# Designing a nanobody against a winged helix-turn-helix protein

The target was a winged helix-turn-helix domain-containing protein from Pseudoalteromonas sp.

Target sequence: MMINQRQRILAFLETAPSGLTSHEAEKKLACARLAARVSELRGLGHPIQDKWIYMRNRYGQKVKIKRYFINKADLT

Starting nanobody, numbered sequentially along its chain: QVQLVESGGGLVQVGGSLRLSCVVSGSYDDVSFTGWYRQAPGKRREMVADILLIITIKYAGSVKGRFTISRDNAKKTSYLQMNNVKPEDTGVYYCRLRLRGEYWGQGTQVTVSS

This is the structural model for those sequences.
């Protein structure tokens, strides 16, 4: 409770080079609107990048999901 | 507009302690990052302590175990606690903030005397 959603997202991205999806943000960080929080953080100058990854849903259908990350080289 | 004001510099004896403060005025966000840098006469400005993103802190090897960076978001203040100071710690100390760009204070002089 001492840190807000944006702080939790940044802390996660700092320690998880593979990045963060909306599902992981909701489940692990109690953040329901990751894309909105990322937009705010980008507006503050944080170098958050993204890429599409592909997964299969429970019906076997291929879906694409956006994964957000920060390259550690961009922090130095 | 963001402004950084350092304070707490001055004369300190070898082995002594000093705490520097950097107050941020203007727009502030608790995801802002601050660091401390120093410049001795005839040398380039060097990193002393930096908060990398939110939780990782880096120190220059020459100050590890002696200096501690911290911040108080409610007071919009970053601190550099300097313990067991040495003559090589003499210089102008600058605070840096990364928020929608990069901001520097005007610096505070630290002079270590024997």
């Amino acid at each position: 409770m001492m840190i807000n959603q944006r702080q939790r997202i940044l802390a996660f991205l700092e320690t998880a080079p593979s990045g963060l999806t909306s599902h992981e943000a909701e489940k692990k960080l109690a953040c329901a609107r990751l894309a909105a929080r990322v937009s705010e953080l980008r507006g503050l100058g944080h170098p958050i990048q993204d890429k599409w990854i592909y997964m299969r849903n429970r019906y076997g259908q291929k879906v694409k999901i956006k994964r957000y990350f920060i390259n550690k080289a961009d922090l130095t | 507009q963001v402004q950084l004001v350092e304070s707490g510099g001055g004369l300190v004896q070898v082995g002594g302690s000093l705490r520097l403060s950097c107050v941020v005025s203007g727009s502030y966000d608790d995801v802002s990052f601050t660091g401390w840098y120093r410049q001795a006469p005839g040398k380039r400005r060097e990193m002393v302590a930096d908060i990398l993103l939110i939780i990782t802190i880096k120190y220059a090897g020459s100050v590890k175990g002696r200096f501690t960076i911290s911040r108080d978001n409610a007071k919009k203040t970053s601190y550099l606690q300097m313990n067991n100071v040495k003559p090589e710690d003499t210089g102008v100390y600058y605070c840096r903030l990364r928020l929608r760009g990069e901001y520097w204070g005007q610096g505070t002089q630290v002079t270590v005397s024997s």

Nothing was measured at the bench: structures and binding outcomes alike were predictions.

Candidate 1. Mutating binder leucine 53 to glycine, in CDR2, gave a better predicted binder and was kept. Leucine had rested against target Leu10, Glu14, Ile70 and Leu75, whereas glycine only grazed Glu14. Binder Phe33 gained contact with target Gly45, while binder Asp30 lost a backbone hydrogen bond to target Gln7. Removing bulk may have let the loops settle differently.

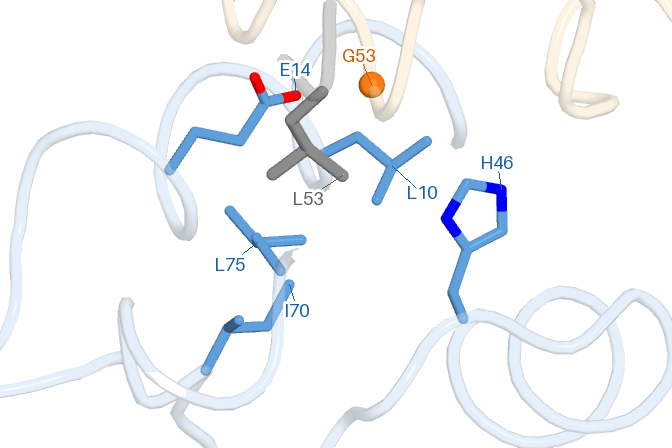
Leucine 53 (old side chain, gray) to glycine (new residue, orange), with target Leu10, Glu14, Ile70 and Leu75 in blue. Here and below, any dashes link polar atoms that lie close in one sampled model; some don't hold up in repeat predictions, and the text doesn't count them.

Candidate 2. Binder phenylalanine 33 to aspartate, arginine 98 to proline and leucine 99 to glutamate were together strongly disfavored by the calculation. Phe33 had covered target Gly45 and His46, and the other two had skimmed target Leu44. No reliable complex emerged. Losing the ring, adding negative charge or constraining CDR3 could each have contributed.

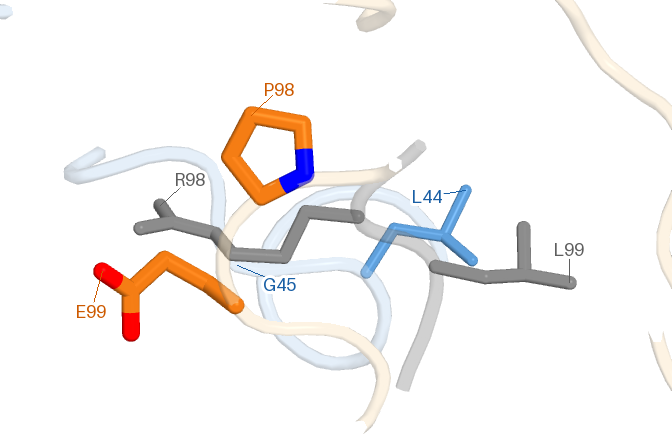
Arginine 98 to proline and leucine 99 to glutamate, overlaid on the earlier pose beside target Leu44 and Gly45.

Candidate 3. Changing binder aspartate 29 to glycine, isoleucine 54 to valine and isoleucine 55 to leucine produced a much poorer predicted binder, with no dependable placement. The isoleucines had contacted target Ala11 and Glu14, and their replacements were conservative. Losing the salt bridge from Asp29 to target Arg6 seemed the likelier cause.

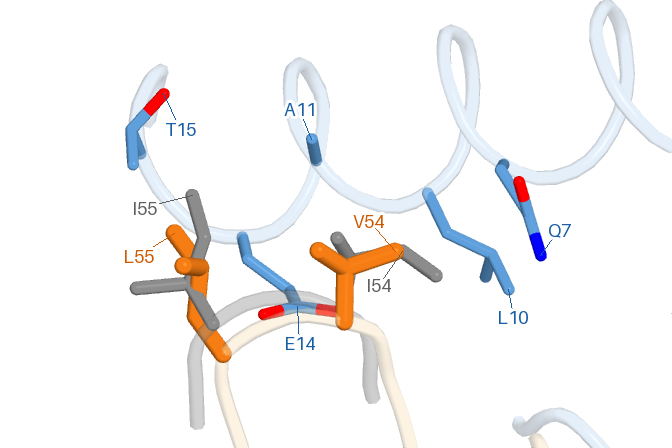
Isoleucine 54 to valine and isoleucine 55 to leucine, with target Gln7, Leu10, Ala11 and Glu14.

Candidate 4. Binder valine 31 to serine, phenylalanine 33 to serine and isoleucine 54 to valine were jointly favored by the calculation and carried forward. The serines gave up nonpolar packing, though Ser31 retained a backbone hydrogen bond to target His46, and Val54 preserved isoleucine's contacts. New hydrogen bonds, from binder Leu52 to target His46 and binder Lys58 to target Thr76, may have compensated.

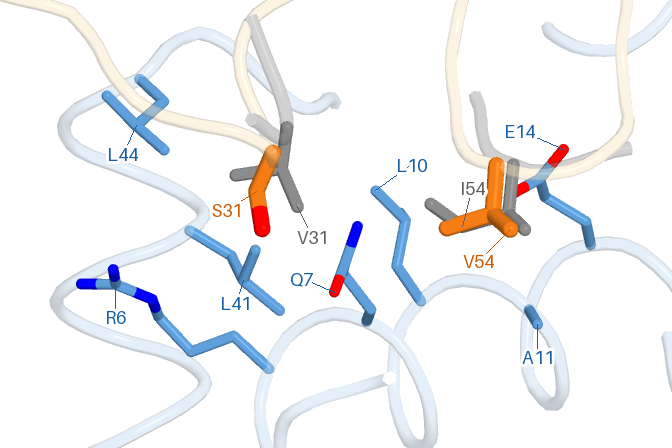
Valine 31 to serine and isoleucine 54 to valine, with target Gln7, Leu10, Ala11 and Leu41.

Candidate 5. With binder aspartate 29 to lysine, serine 32 to aspartate and leucine 99 to tyrosine, predicted binding was far poorer than for the best design so far. The nanobody could not be placed reliably. Lysine plausibly repelled target Arg6, aspartate's former partner, although the other mutations also brought charge and bulk near target Leu44.

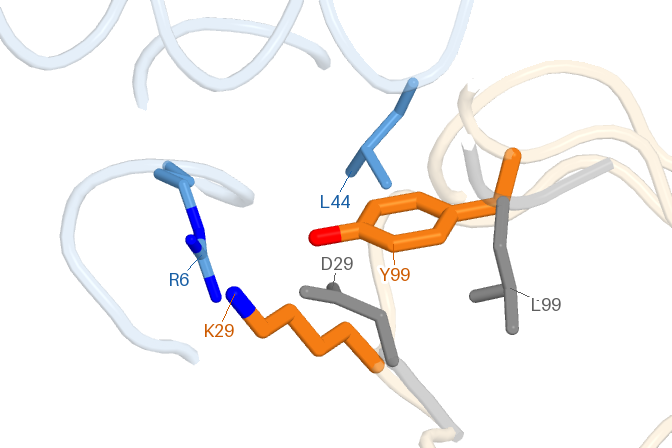
Aspartate 29 to lysine and leucine 99 to tyrosine, overlaid on the earlier pose beside target Arg6 and Leu44.

Candidate 6. Two binder reversions, serine 31 to valine and serine 33 to phenylalanine, came with threonine 34 to isoleucine. The calculation favored the set, which became the best design so far. Val31 again nestled against target Gln7, Leu10 and Leu41, and Phe33 against target Gly45 and His46, while the hydrogen bonds gained in candidate 4 disappeared. Restored packing probably helped. Neither residue at binder position 34 touched the target steadily, leaving its role unexplained.

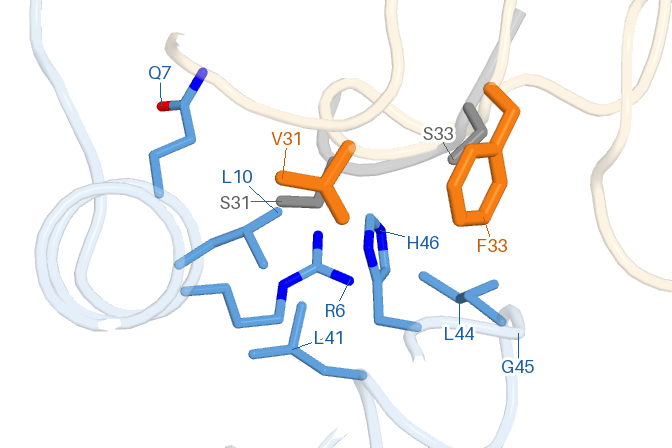
Serine 31 to valine and serine 33 to phenylalanine, with target Leu10, Leu41, Gly45 and His46.

Candidate 7. Pairing binder aspartate 29 to valine with leucine 52 to arginine made a far poorer predicted binder, lacking any trustworthy pose. Valine could not keep the salt bridge to target Arg6, and arginine put a long, charged side chain where leucine had only brushed target His46 and Leu75. Either might have been responsible.

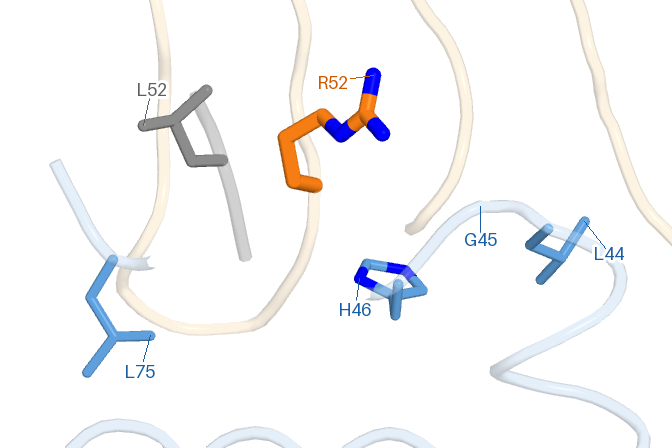
Leucine 52 to arginine, with target His46 and Leu75.

Candidate 8. On its own, binder aspartate 29 to tyrosine was disfavored by the calculation. Aspartate had paired with target Arg6 and leaned on target Leu44, but tyrosine made no lasting contact. This suggested that a small acid suited the site better than a large neutral ring.

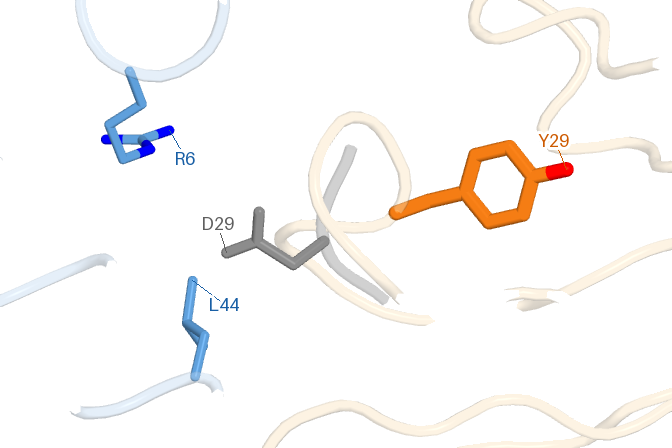
Aspartate 29 to tyrosine, with target Arg6 and Leu44.

Candidate 9. Next came binder phenylalanine 33 to tryptophan, leucine 52 to proline and isoleucine 55 to threonine, which the calculation heavily disfavored. Tryptophan lost the packing against target Gly45 and His46 and scarcely reached target Asp74. Proline kept leucine's faint contacts, and threonine added a hydrogen bond to target Glu14. An oversized ring or a stiffened CDR2 may have outweighed that bond.

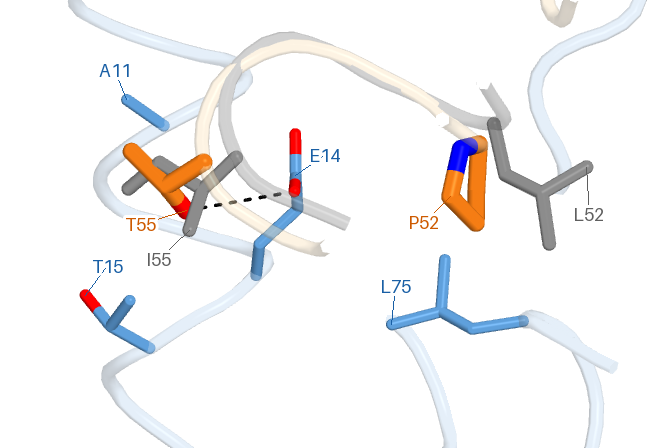
Leucine 52 to proline and isoleucine 55 to threonine, with target Ala11, Glu14 and Leu75.

Candidate 10. Binder glycine 53 to aspartate yielded a much poorer predicted binder. Glycine had sat lightly against target Leu10, Glu14 and His46; with aspartate, no convincing arrangement was found. The acid was probably repelled by Glu14 or costly to bury beside Leu10.

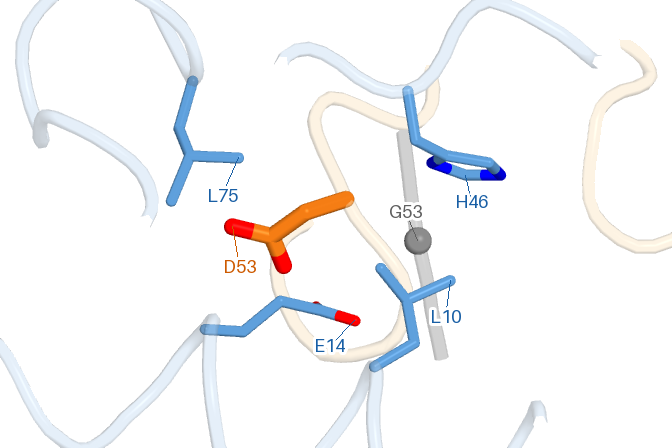
Glycine 53 to aspartate, overlaid on the earlier pose beside target Leu10, Glu14 and His46.

Candidate 11. Enlarging binder valine 31 to phenylalanine was strongly disfavored by the calculation, and the binding mode became uncertain. Valine had fitted among target Gln7, Leu10 and Leu41. Since serine had also been accommodated there, the ring was likely too large.

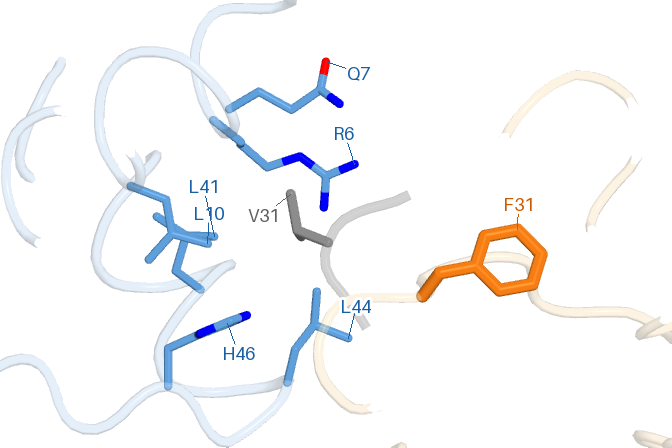
Valine 31 to phenylalanine, overlaid on the earlier pose beside target Gln7, Leu10 and Leu41.

Candidate 12. In CDR3, binder leucine 99 to phenylalanine and arginine 100 to phenylalanine gave a far poorer predicted binder with no reliable pose. The original residues had merely grazed target Leu44 and Gly43, so lost contacts explained little. The rings may have crowded this edge.

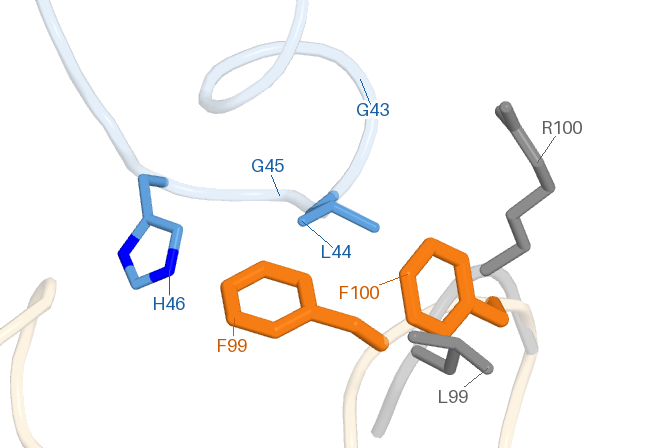
Leucine 99 and arginine 100 to phenylalanine, overlaid on the earlier pose beside target Gly43 and Leu44.

Candidate 13. Binder isoleucine 55 to threonine and leucine 99 to glutamine made a better predicted binder, and both were retained. Threonine gave up packing against target Ala11 but added a hydrogen bond to target Glu14 alongside the existing backbone one. Glutamine lightly touched target Gly43 and Leu44. A hydroxyl suits a carboxylate, making threonine a plausible contributor, though neither mutation was tested alone.

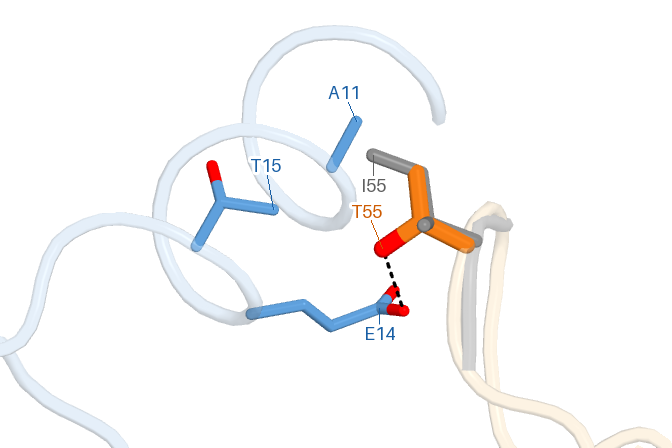
Isoleucine 55 to threonine, with target Ala11, Glu14 and Thr15.

Candidate 14. Combining binder leucine 52 to valine, lysine 58 to asparagine and arginine 100 to threonine was sharply disfavored by the calculation. Positions 52 and 100 kept their marginal contacts, while position 58 exchanged packing against target Thr76 for a hydrogen bond to the backbone of target Leu75. Binder Phe33 lost its hold on target Gly45 and His46, an indirect change that might explain the decline.

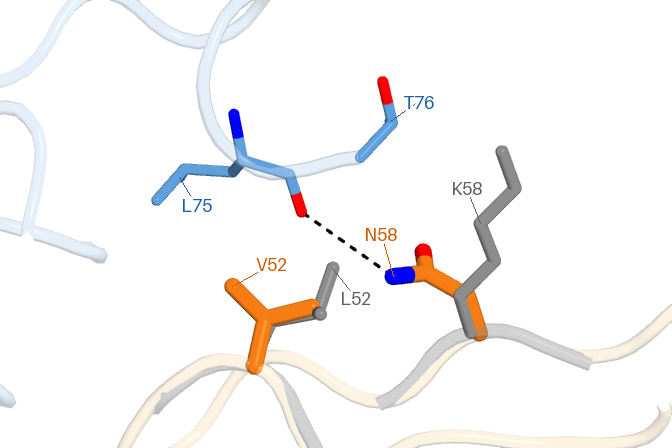
Leucine 52 to valine and lysine 58 to asparagine, with target Leu75 and Thr76.

Candidate 15. Trimming binder phenylalanine 33 to leucine and threonine 55 to serine left a much poorer predicted binder that could not be positioned with confidence. Serine still offered a hydroxyl for target Glu14, so suspicion fell more on losing the flat ring over target Gly45 and His46.

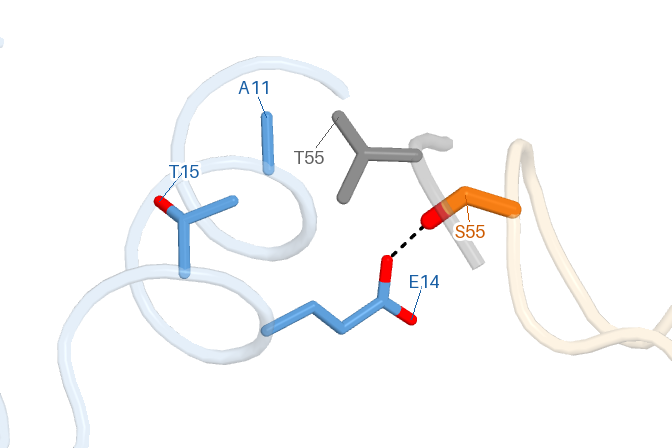
Threonine 55 to serine, with target Ala11, Glu14 and Thr15.

Candidate 16. Taken alone, binder phenylalanine 33 to serine was strongly disfavored by the calculation. Packing against target Gly45 and His46 dwindled to a slight touch on His46. The same mutation had been part of the favored candidate 4, so the ring's value apparently depended on the surrounding sequence, or its loss had been offset there.

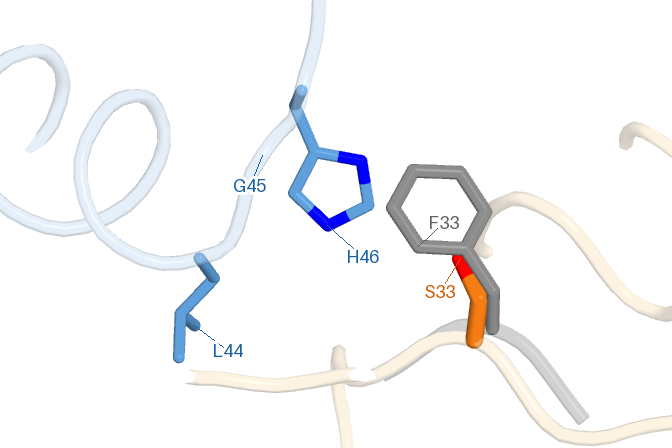
Phenylalanine 33 to serine, with target Leu44, Gly45 and His46.

Candidate 17. Binder valine 54 to lysine, threonine 56 to asparagine and lysine 58 to leucine resulted in a far poorer predicted binder, with no credible complex. Val54 had lain against target Gln7, Leu10 and Ala11, Thr56 had hydrogen-bonded to target Glu14, and Lys58 had met target Thr76. Placing a charge on the largely nonpolar patch beneath position 54 was one possible cause.

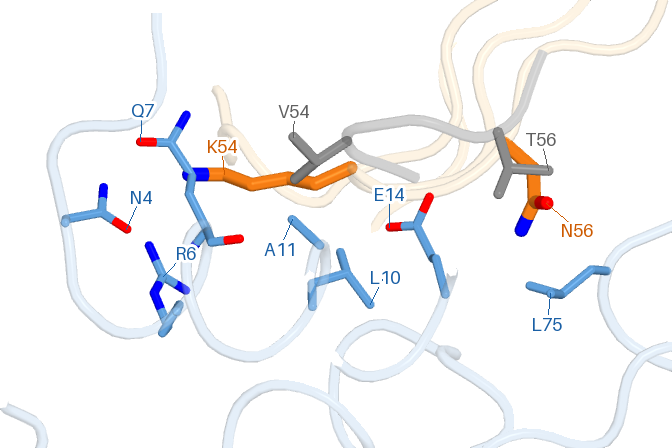
Valine 54 to lysine and threonine 56 to asparagine, overlaid on the earlier pose beside target Gln7, Leu10, Ala11 and Glu14.

The best design overall was candidate 13: QVQLVESGGGLVQVGGSLRLSCVVSGSYDDVSFIGWYRQAPGKRREMVADILGVTTIKYAGSVKGRFTISRDNAKKTSYLQMNNVKPEDTGVYYCRLRQRGEYWGQGTQVTVSS

It carried threonine 34 to isoleucine, leucine 53 to glycine, isoleucine 54 to valine, isoleucine 55 to threonine and leucine 99 to glutamine. It was a far better predicted binder than the starting nanobody, with a confidently modelled interface.

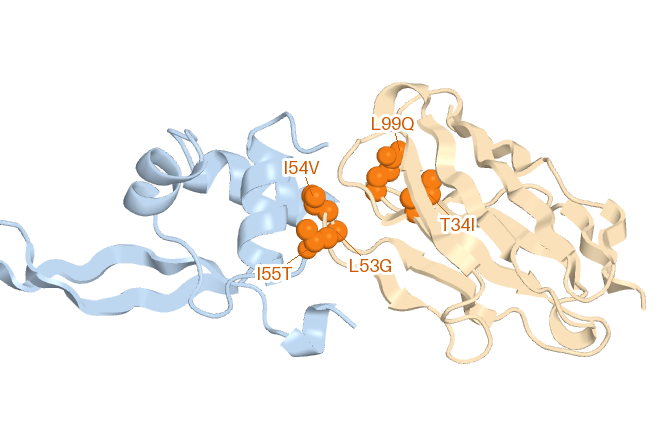
The final complex, with the target pale blue, the binder pale orange and side chains differing from the start as orange spheres.

The predictions favored an interface carried by CDR1 and CDR2. In CDR1, that meant an acid at position 29 for target Arg6, supported by binder Asp30, a compact valine at 31 against target Leu10 and Leu41, and phenylalanine at 33 over target Gly45 and His46. In CDR2, it meant glycine at 53, a small nonpolar side chain at 54 against target Leu10 and Ala11, and threonines at 55 and 56 hydrogen-bonding to target Glu14.

The predictions disfavored removing the binder's acid at 29, placing a ring at 31, replacing Phe33 in the final design and introducing an acid at 53. Lysine at 54 and aromatic residues at 99 and 100 also looked worth avoiding, although that evidence came only from combined mutations.